An aromatic side chain, a tryptophan set in a strand among tyrosines and valines, marked the site on the target, an Lcl C-terminal domain-containing protein from Arsukibacterium. All structures and outcomes here were predicted by a structural model, and none was verified by experiment.

Target sequence: MKELIGGRYLVNNDGTVTDIQTNITWQRCSVGQTWTGETCAGEATRFKWYDAIQLSKDGWRLPTVDELDTLVFCGSGHRMPSIRPNGQFVSEANGFCKGDYVRPTINQLYFPNTPENAFWSSTPGPYGSDGGWYVGFGSGVVVYGASYFNYKVRLVRAEQ

Starting minibinder, 86 residues: MKKDYDEDKVLEEANKRLDKLAKKMAGKKDPLAGLIKVFEDIAKKYKVKDEDDQSYVFDLFAEGFFEMLYDFKNGKKSKYKFKKRR

The binder met the target through its second and third helices and its loops. Each trial altered the best design so far, the parent, and substitutions were carried forward only when they improved on it.

Trial 1 changed lysine 29 to serine in a loop and glutamate 40 to valine in helix 2. Lys29 had no lasting target contact, while Glu40 hydrogen-bonded to target Tyr148. The predicted effect on binding was neutral. Neither new residue engaged the target, so the bond to Tyr148 seemed dispensable, or was offset by new polar contacts from binder Glu51 and Ser55.

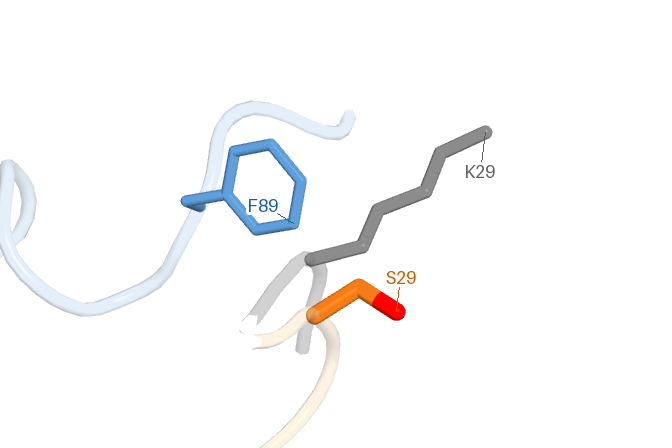
Lysine 29 to serine near target Phe89, with the parent laid onto the new pose, the old side chain gray, the new one orange and the target blue. Only one of the repeated predictions is pictured each time, with dashes for its possible hydrogen bonds; the text counts only contacts that most of the models share.

Trial 2 changed isoleucine 36 to threonine in helix 2 and phenylalanine 58 to aspartate in helix 3. Ile36 had lain along target Tyr144, Gly145 and Ala146, and Phe58 against Tyr134 and Phe149. This binder was expected to bind as avidly as the parent. Thr36 reached target Phe149 and Asp58 hydrogen-bonded to target Tyr151, perhaps compensating for the lost hydrophobic surface.

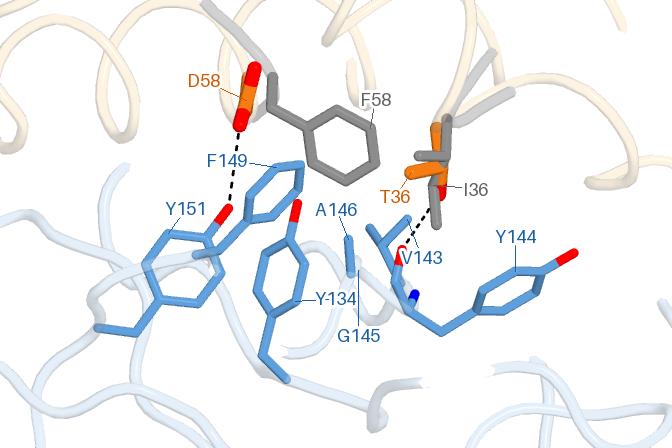
Isoleucine 36 to threonine and phenylalanine 58 to aspartate, with target Tyr134, Tyr144, Phe149 and Tyr151.

Trial 3 changed alanine 62 to valine and tyrosine 70 to phenylalanine, both in helix 3, where they had touched target Val143 and Met80 respectively. The variant was predicted to be just as able to bind. Val62 still met Val143, while Phe70 found no steady partner. There appeared to be room for a slightly larger nonpolar group at position 62.

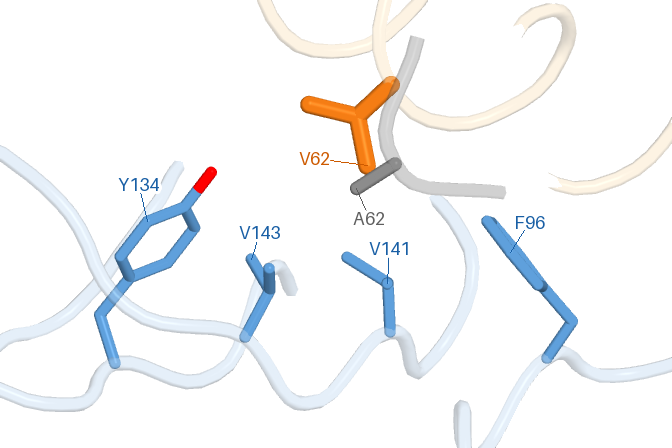
Alanine 62 to valine, with target Phe96, Tyr134, Val141 and Val143.

Trial 4 changed arginine 85 to histidine in the binder's tail. Arg85 had hydrogen-bonded to target Ser139 and rested against Gly138 and the similarly charged Arg103. Modelled target engagement was comparable to the parent's. His85 hydrogen-bonded to target Arg103, Asn117 and the Glu116 backbone. Any relief of repulsion may have been cancelled as the binder shifted and lost hydrogen bonds to target Tyr144 and Tyr148.

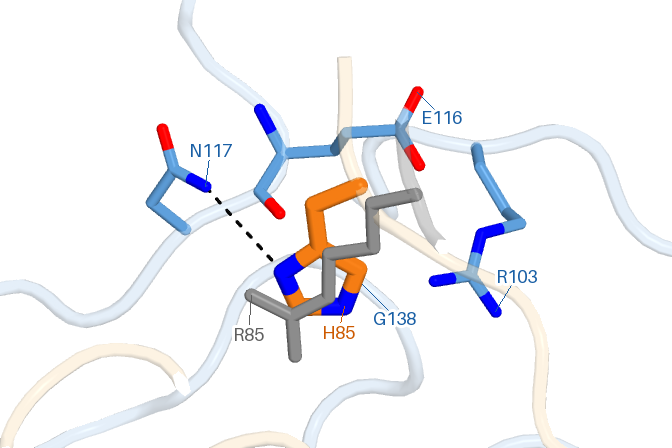
Arginine 85 to histidine, with target Arg103, Glu116, Asn117 and Gly138 and the parent laid onto the new pose.

Trial 5 changed alanine 62 to glutamine, replacing the methyl group that faced target Val143. The computed effect on binding was strongly negative. Gln62 only grazed target Tyr134 and the binder moved, taking Ile36 off target Tyr144 and Gly145, and Phe39 off target Phe149. Since valine had been tolerated, the likely trouble was a long, polar side chain in a close, nonpolar space.

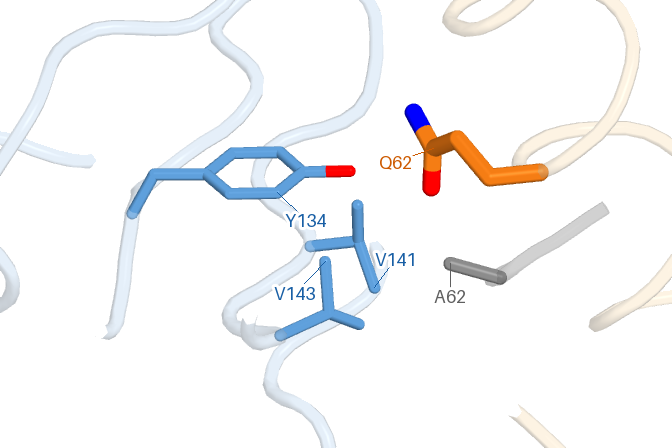
Alanine 62 to glutamine, with target Tyr134, Val141 and Val143.

Trial 6 changed glutamate 40 to tryptophan, at the position that leaned on and hydrogen-bonded to target Tyr148. The resulting binder was expected to bind about as avidly as the parent. Trp40 lay against Tyr148 without the hydrogen bond. Together with the earlier valine, this suggested that position 40 had little chemical preference.

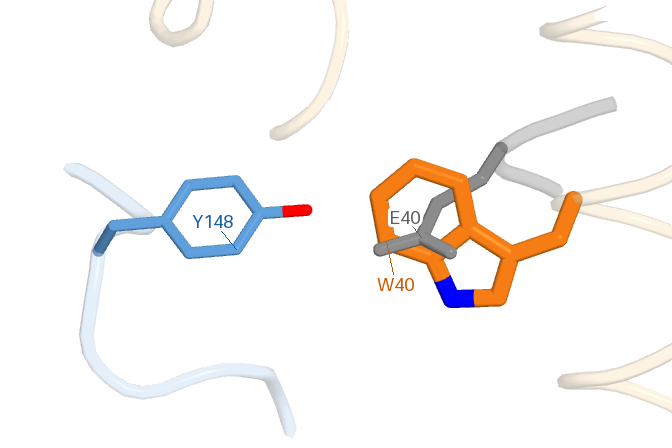
Glutamate 40 to tryptophan, with target Tyr148.

Trial 7 changed leucine 69 to isoleucine and tyrosine 70 to glutamate in helix 3. Leu69 had no regular partner, and Tyr70 touched target Met80. In the model, the variant was no more or less able to bind. Ile69 stayed clear of the target, and Glu70 sat against target Glu92, apparently trading one minor contact for another.

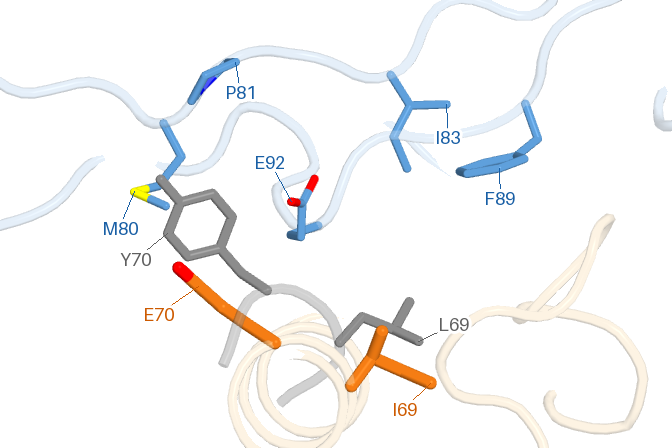
Leucine 69 to isoleucine and tyrosine 70 to glutamate, with target Met80, Phe89 and Glu92.

Trial 8 changed glutamate 63 to glycine in helix 3, where the side chain had rested on target Phe96. Predicted engagement was reduced relative to the parent. Gly63 merely brushed target Ser139 and Val141. Losing the contact with the aromatic ring probably mattered, and glycine's flexibility may also have weakened the helix.

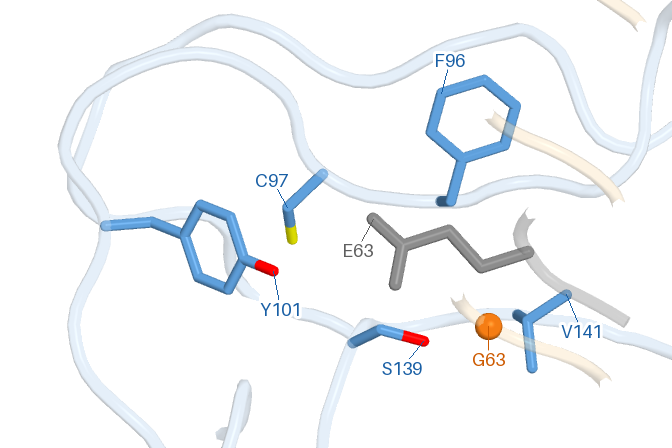
Glutamate 63 to glycine, with target Phe96, Ser139 and Val141.

Trial 9 changed serine 55 to glutamate and tyrosine 70 to phenylalanine, both in helix 3. Ser55 had touched target Tyr151 and hydrogen-bonded to the Ala118 backbone, while Tyr70 met target Met80. The predicted effect on binding was positive, and the pair was carried forward. Glu55 kept both of serine's partners and added a salt bridge to target Arg46 and a hydrogen bond to Asn117. Phe70 covered target Met80 and Pro81. The reach and charge of glutamate offered a plausible explanation, especially as Phe70 had been part of a neutral pair in trial 3, but neither substitution was tested alone.

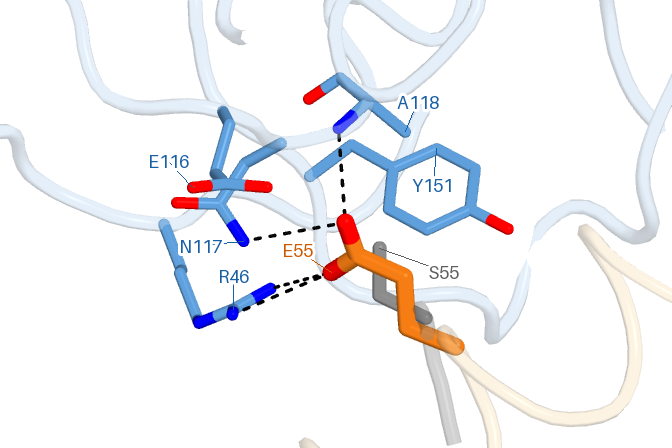
Serine 55 to glutamate, with target Arg46, Asn117, Ala118 and Tyr151.

Trial 10 changed isoleucine 36 to leucine, over target Tyr144, Gly145 and Ala146. This binder was expected to bind as avidly as its new parent. Leu36 touched target Ser129, Tyr144 and Ala146, and its backbone hydrogen-bonded to Tyr144. The two isomers seemed to cover this surface equally well.

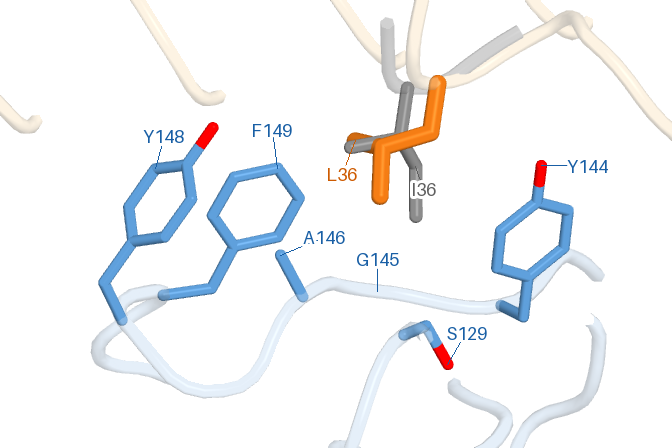
Isoleucine 36 to leucine, with target Ser129, Tyr144, Gly145 and Ala146.

Trial 11 changed phenylalanine 66 to glutamine in helix 3. The ring had sat against target Phe96, Val141, Val142 and Val143. The variant was predicted to be better able to bind and became the parent. Gln66 lay against target Ser82 and hydrogen-bonded to the backbones of Ile83 and Val142. Although hydrophobic side chains lined this spot, it also offered main-chain polar groups, which an amide could satisfy and a phenyl ring could not. That probably accounted for the gain.

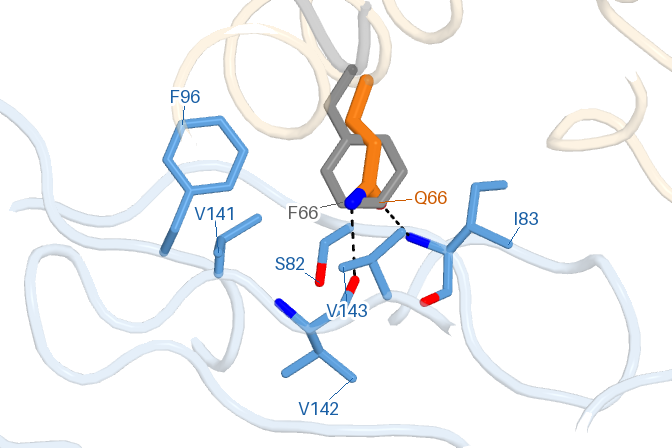
Phenylalanine 66 to glutamine, with target Ser82, Ile83, Phe96 and Val142.

Trial 12 changed glutamine 66 to arginine, replacing the amide bonded to target Ile83 and Val142. Computed engagement fell below the parent's. Arg66 hydrogen-bonded to the backbone of target Pro81 and touched Ser82, Ile83 and Phe96. Like phenylalanine, it lacked the hydrogen-bonded bridge between loop and strand, suggesting that glutamine's length and geometry mattered beyond polarity alone.

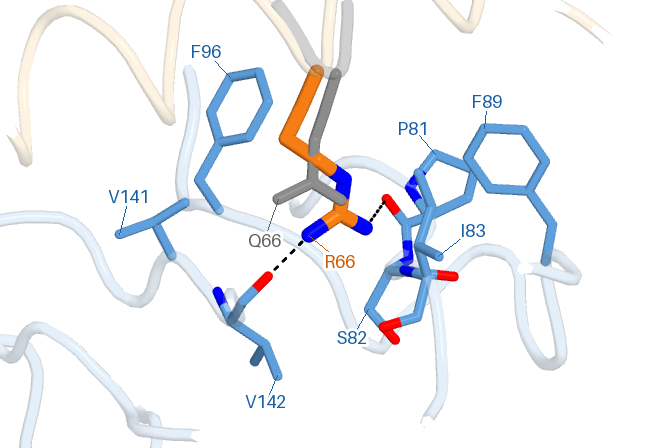
Glutamine 66 to arginine, with target Pro81, Ser82, Ile83, Phe96 and Val142.

Trial 13 changed lysine 28 to arginine, at a loop position that just skimmed target Gly87. The modelled effect on binding was neutral. Arg28 made no persistent contact, so the substitution probably did little beyond preserving a charge outside the interface.

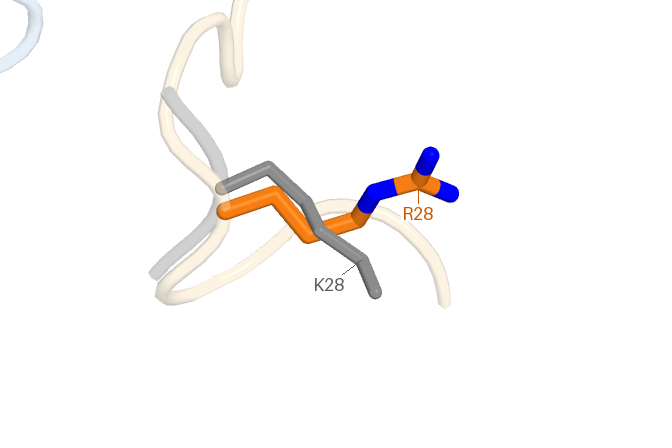
Lysine 28 to arginine, with no target residue near enough to draw.

Trial 14 changed phenylalanine 70 to glutamate, where the ring now touched target Met80, Pro81 and Phe89. The binder was expected to hold the target as avidly as the parent. Glu70 lost Met80 but stayed against Pro81 and Phe89, implying that an aromatic ring was optional here.

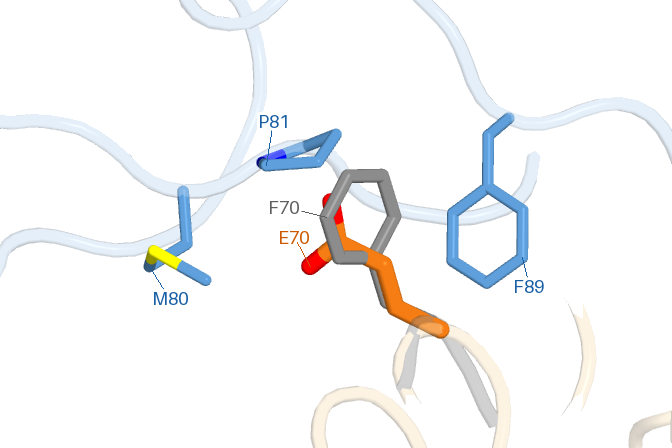
Phenylalanine 70 to glutamate, with target Met80, Pro81 and Phe89.

Trial 15 changed isoleucine 36 to histidine and leucine 69 to valine. Ile36 had spanned target Tyr144 to Ala146, and Leu69 had scarcely reached target Ile83 and Phe89. The variant was predicted to be equally able to bind. His36 touched Tyr144 and Gly145 and hydrogen-bonded to the Tyr144 backbone, while Val69 met Phe89. As with threonine, position 36 appeared to accept a polar residue.

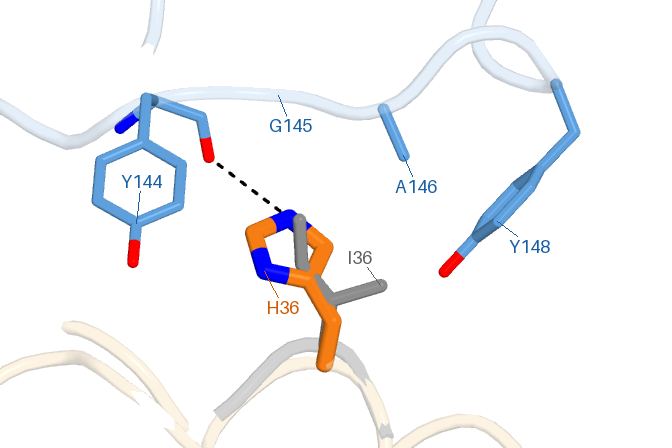
Isoleucine 36 to histidine, with target Tyr144, Gly145, Ala146 and Tyr148.

Trial 16 changed proline 31 to lysine and leucine 32 to phenylalanine in the loop before helix 2. Pro31 had contacted target Ile83 and Gly87, and Leu32 target Ile83, Trp133 and Tyr144. Predicted engagement was similar to the parent's. Lys31 lay along target Ile83 and Phe89 and hydrogen-bonded to the Gly87 backbone. Phe32 kept leucine's partners and added target Val143. The contacts did not explain why these additions brought no gain.

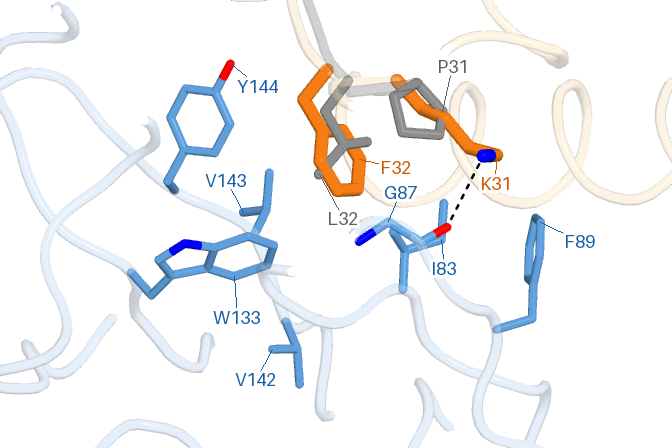
Proline 31 to lysine and leucine 32 to phenylalanine, with target Ile83, Gly87, Trp133 and Tyr144.

Trial 17 changed phenylalanine 39 to tyrosine in helix 2, against target Phe149. The computed effect on binding was neutral. Tyr39 preserved the contact between the rings, and its hydroxyl apparently neither helped nor interfered.

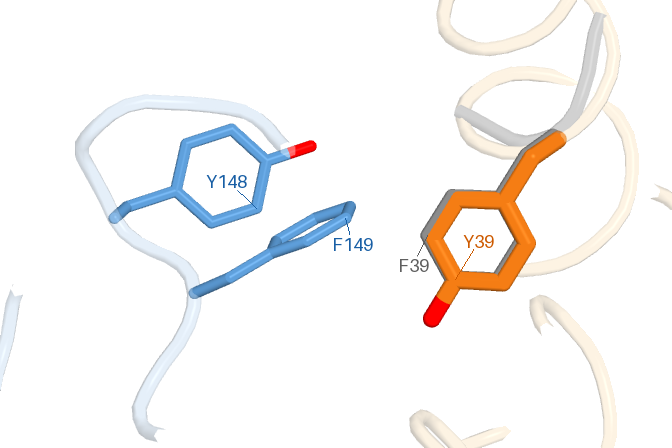
Phenylalanine 39 to tyrosine, with target Tyr148 and Phe149.

Trial 18 changed leucine 35 to isoleucine in helix 2 and aspartate 59 to asparagine in helix 3. Leu35 had grazed target Val143, while Asp59 touched target Val141 and hydrogen-bonded to Tyr134. This binder was expected to bind as avidly as the parent. Ile35 had no stable contact, and Asn59 rested on Tyr134 and kept the hydrogen bond, which seemed not to need a charge.

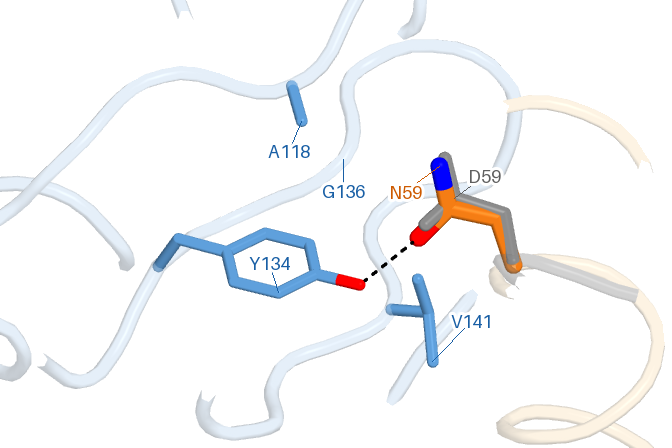
Aspartate 59 to asparagine, with target Ala118, Tyr134, Gly136 and Val141.

The best design was the one from trial 11, carrying serine 55 to glutamate, phenylalanine 66 to glutamine and tyrosine 70 to phenylalanine. It was predicted to bind far better than the starting design, and its interface was modelled with confidence.

Final sequence: MKKDYDEDKVLEEANKRLDKLAKKMAGKKDPLAGLIKVFEDIAKKYKVKDEDDQEYVFDLFAEGFQEMLFDFKNGKKSKYKFKKRR

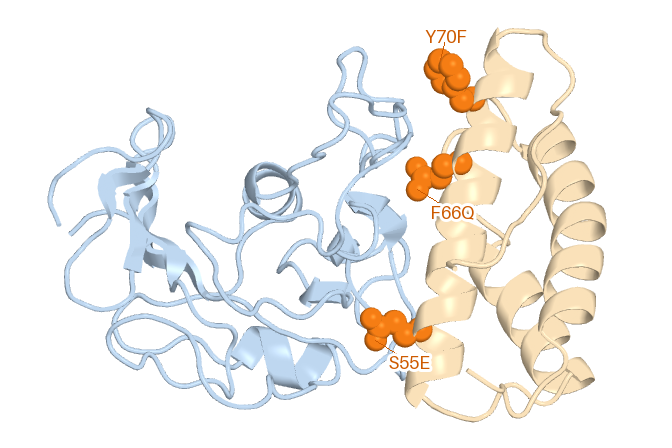
The whole final complex, with the target pale blue, the binder pale orange and the side chains that differ from the start as orange spheres.

Overall, the predictions favored a binder anchored by helix 3. They preferred glutamine at position 66, bridging the backbones of target Ile83 and Val142, a small nonpolar residue at 62 over target Val143, and a side chain at 63 able to reach target Phe96. Glutamate at 55, facing target Arg46 and Asn117, was favored together with phenylalanine at 70, although 70 later accepted glutamate too. Binder positions 32 and 39 supplied hydrophobic contact with target Trp133 and Phe149 and were tested only with hydrophobic or aromatic replacements. Positions 36 and 40 tolerated varied chemistry, and extra contacts around the edges brought no predicted benefit. The choices to avoid, according to the model, were a long polar residue such as glutamine at 62 above all, glycine at 63, and arginine or phenylalanine in place of glutamine at 66.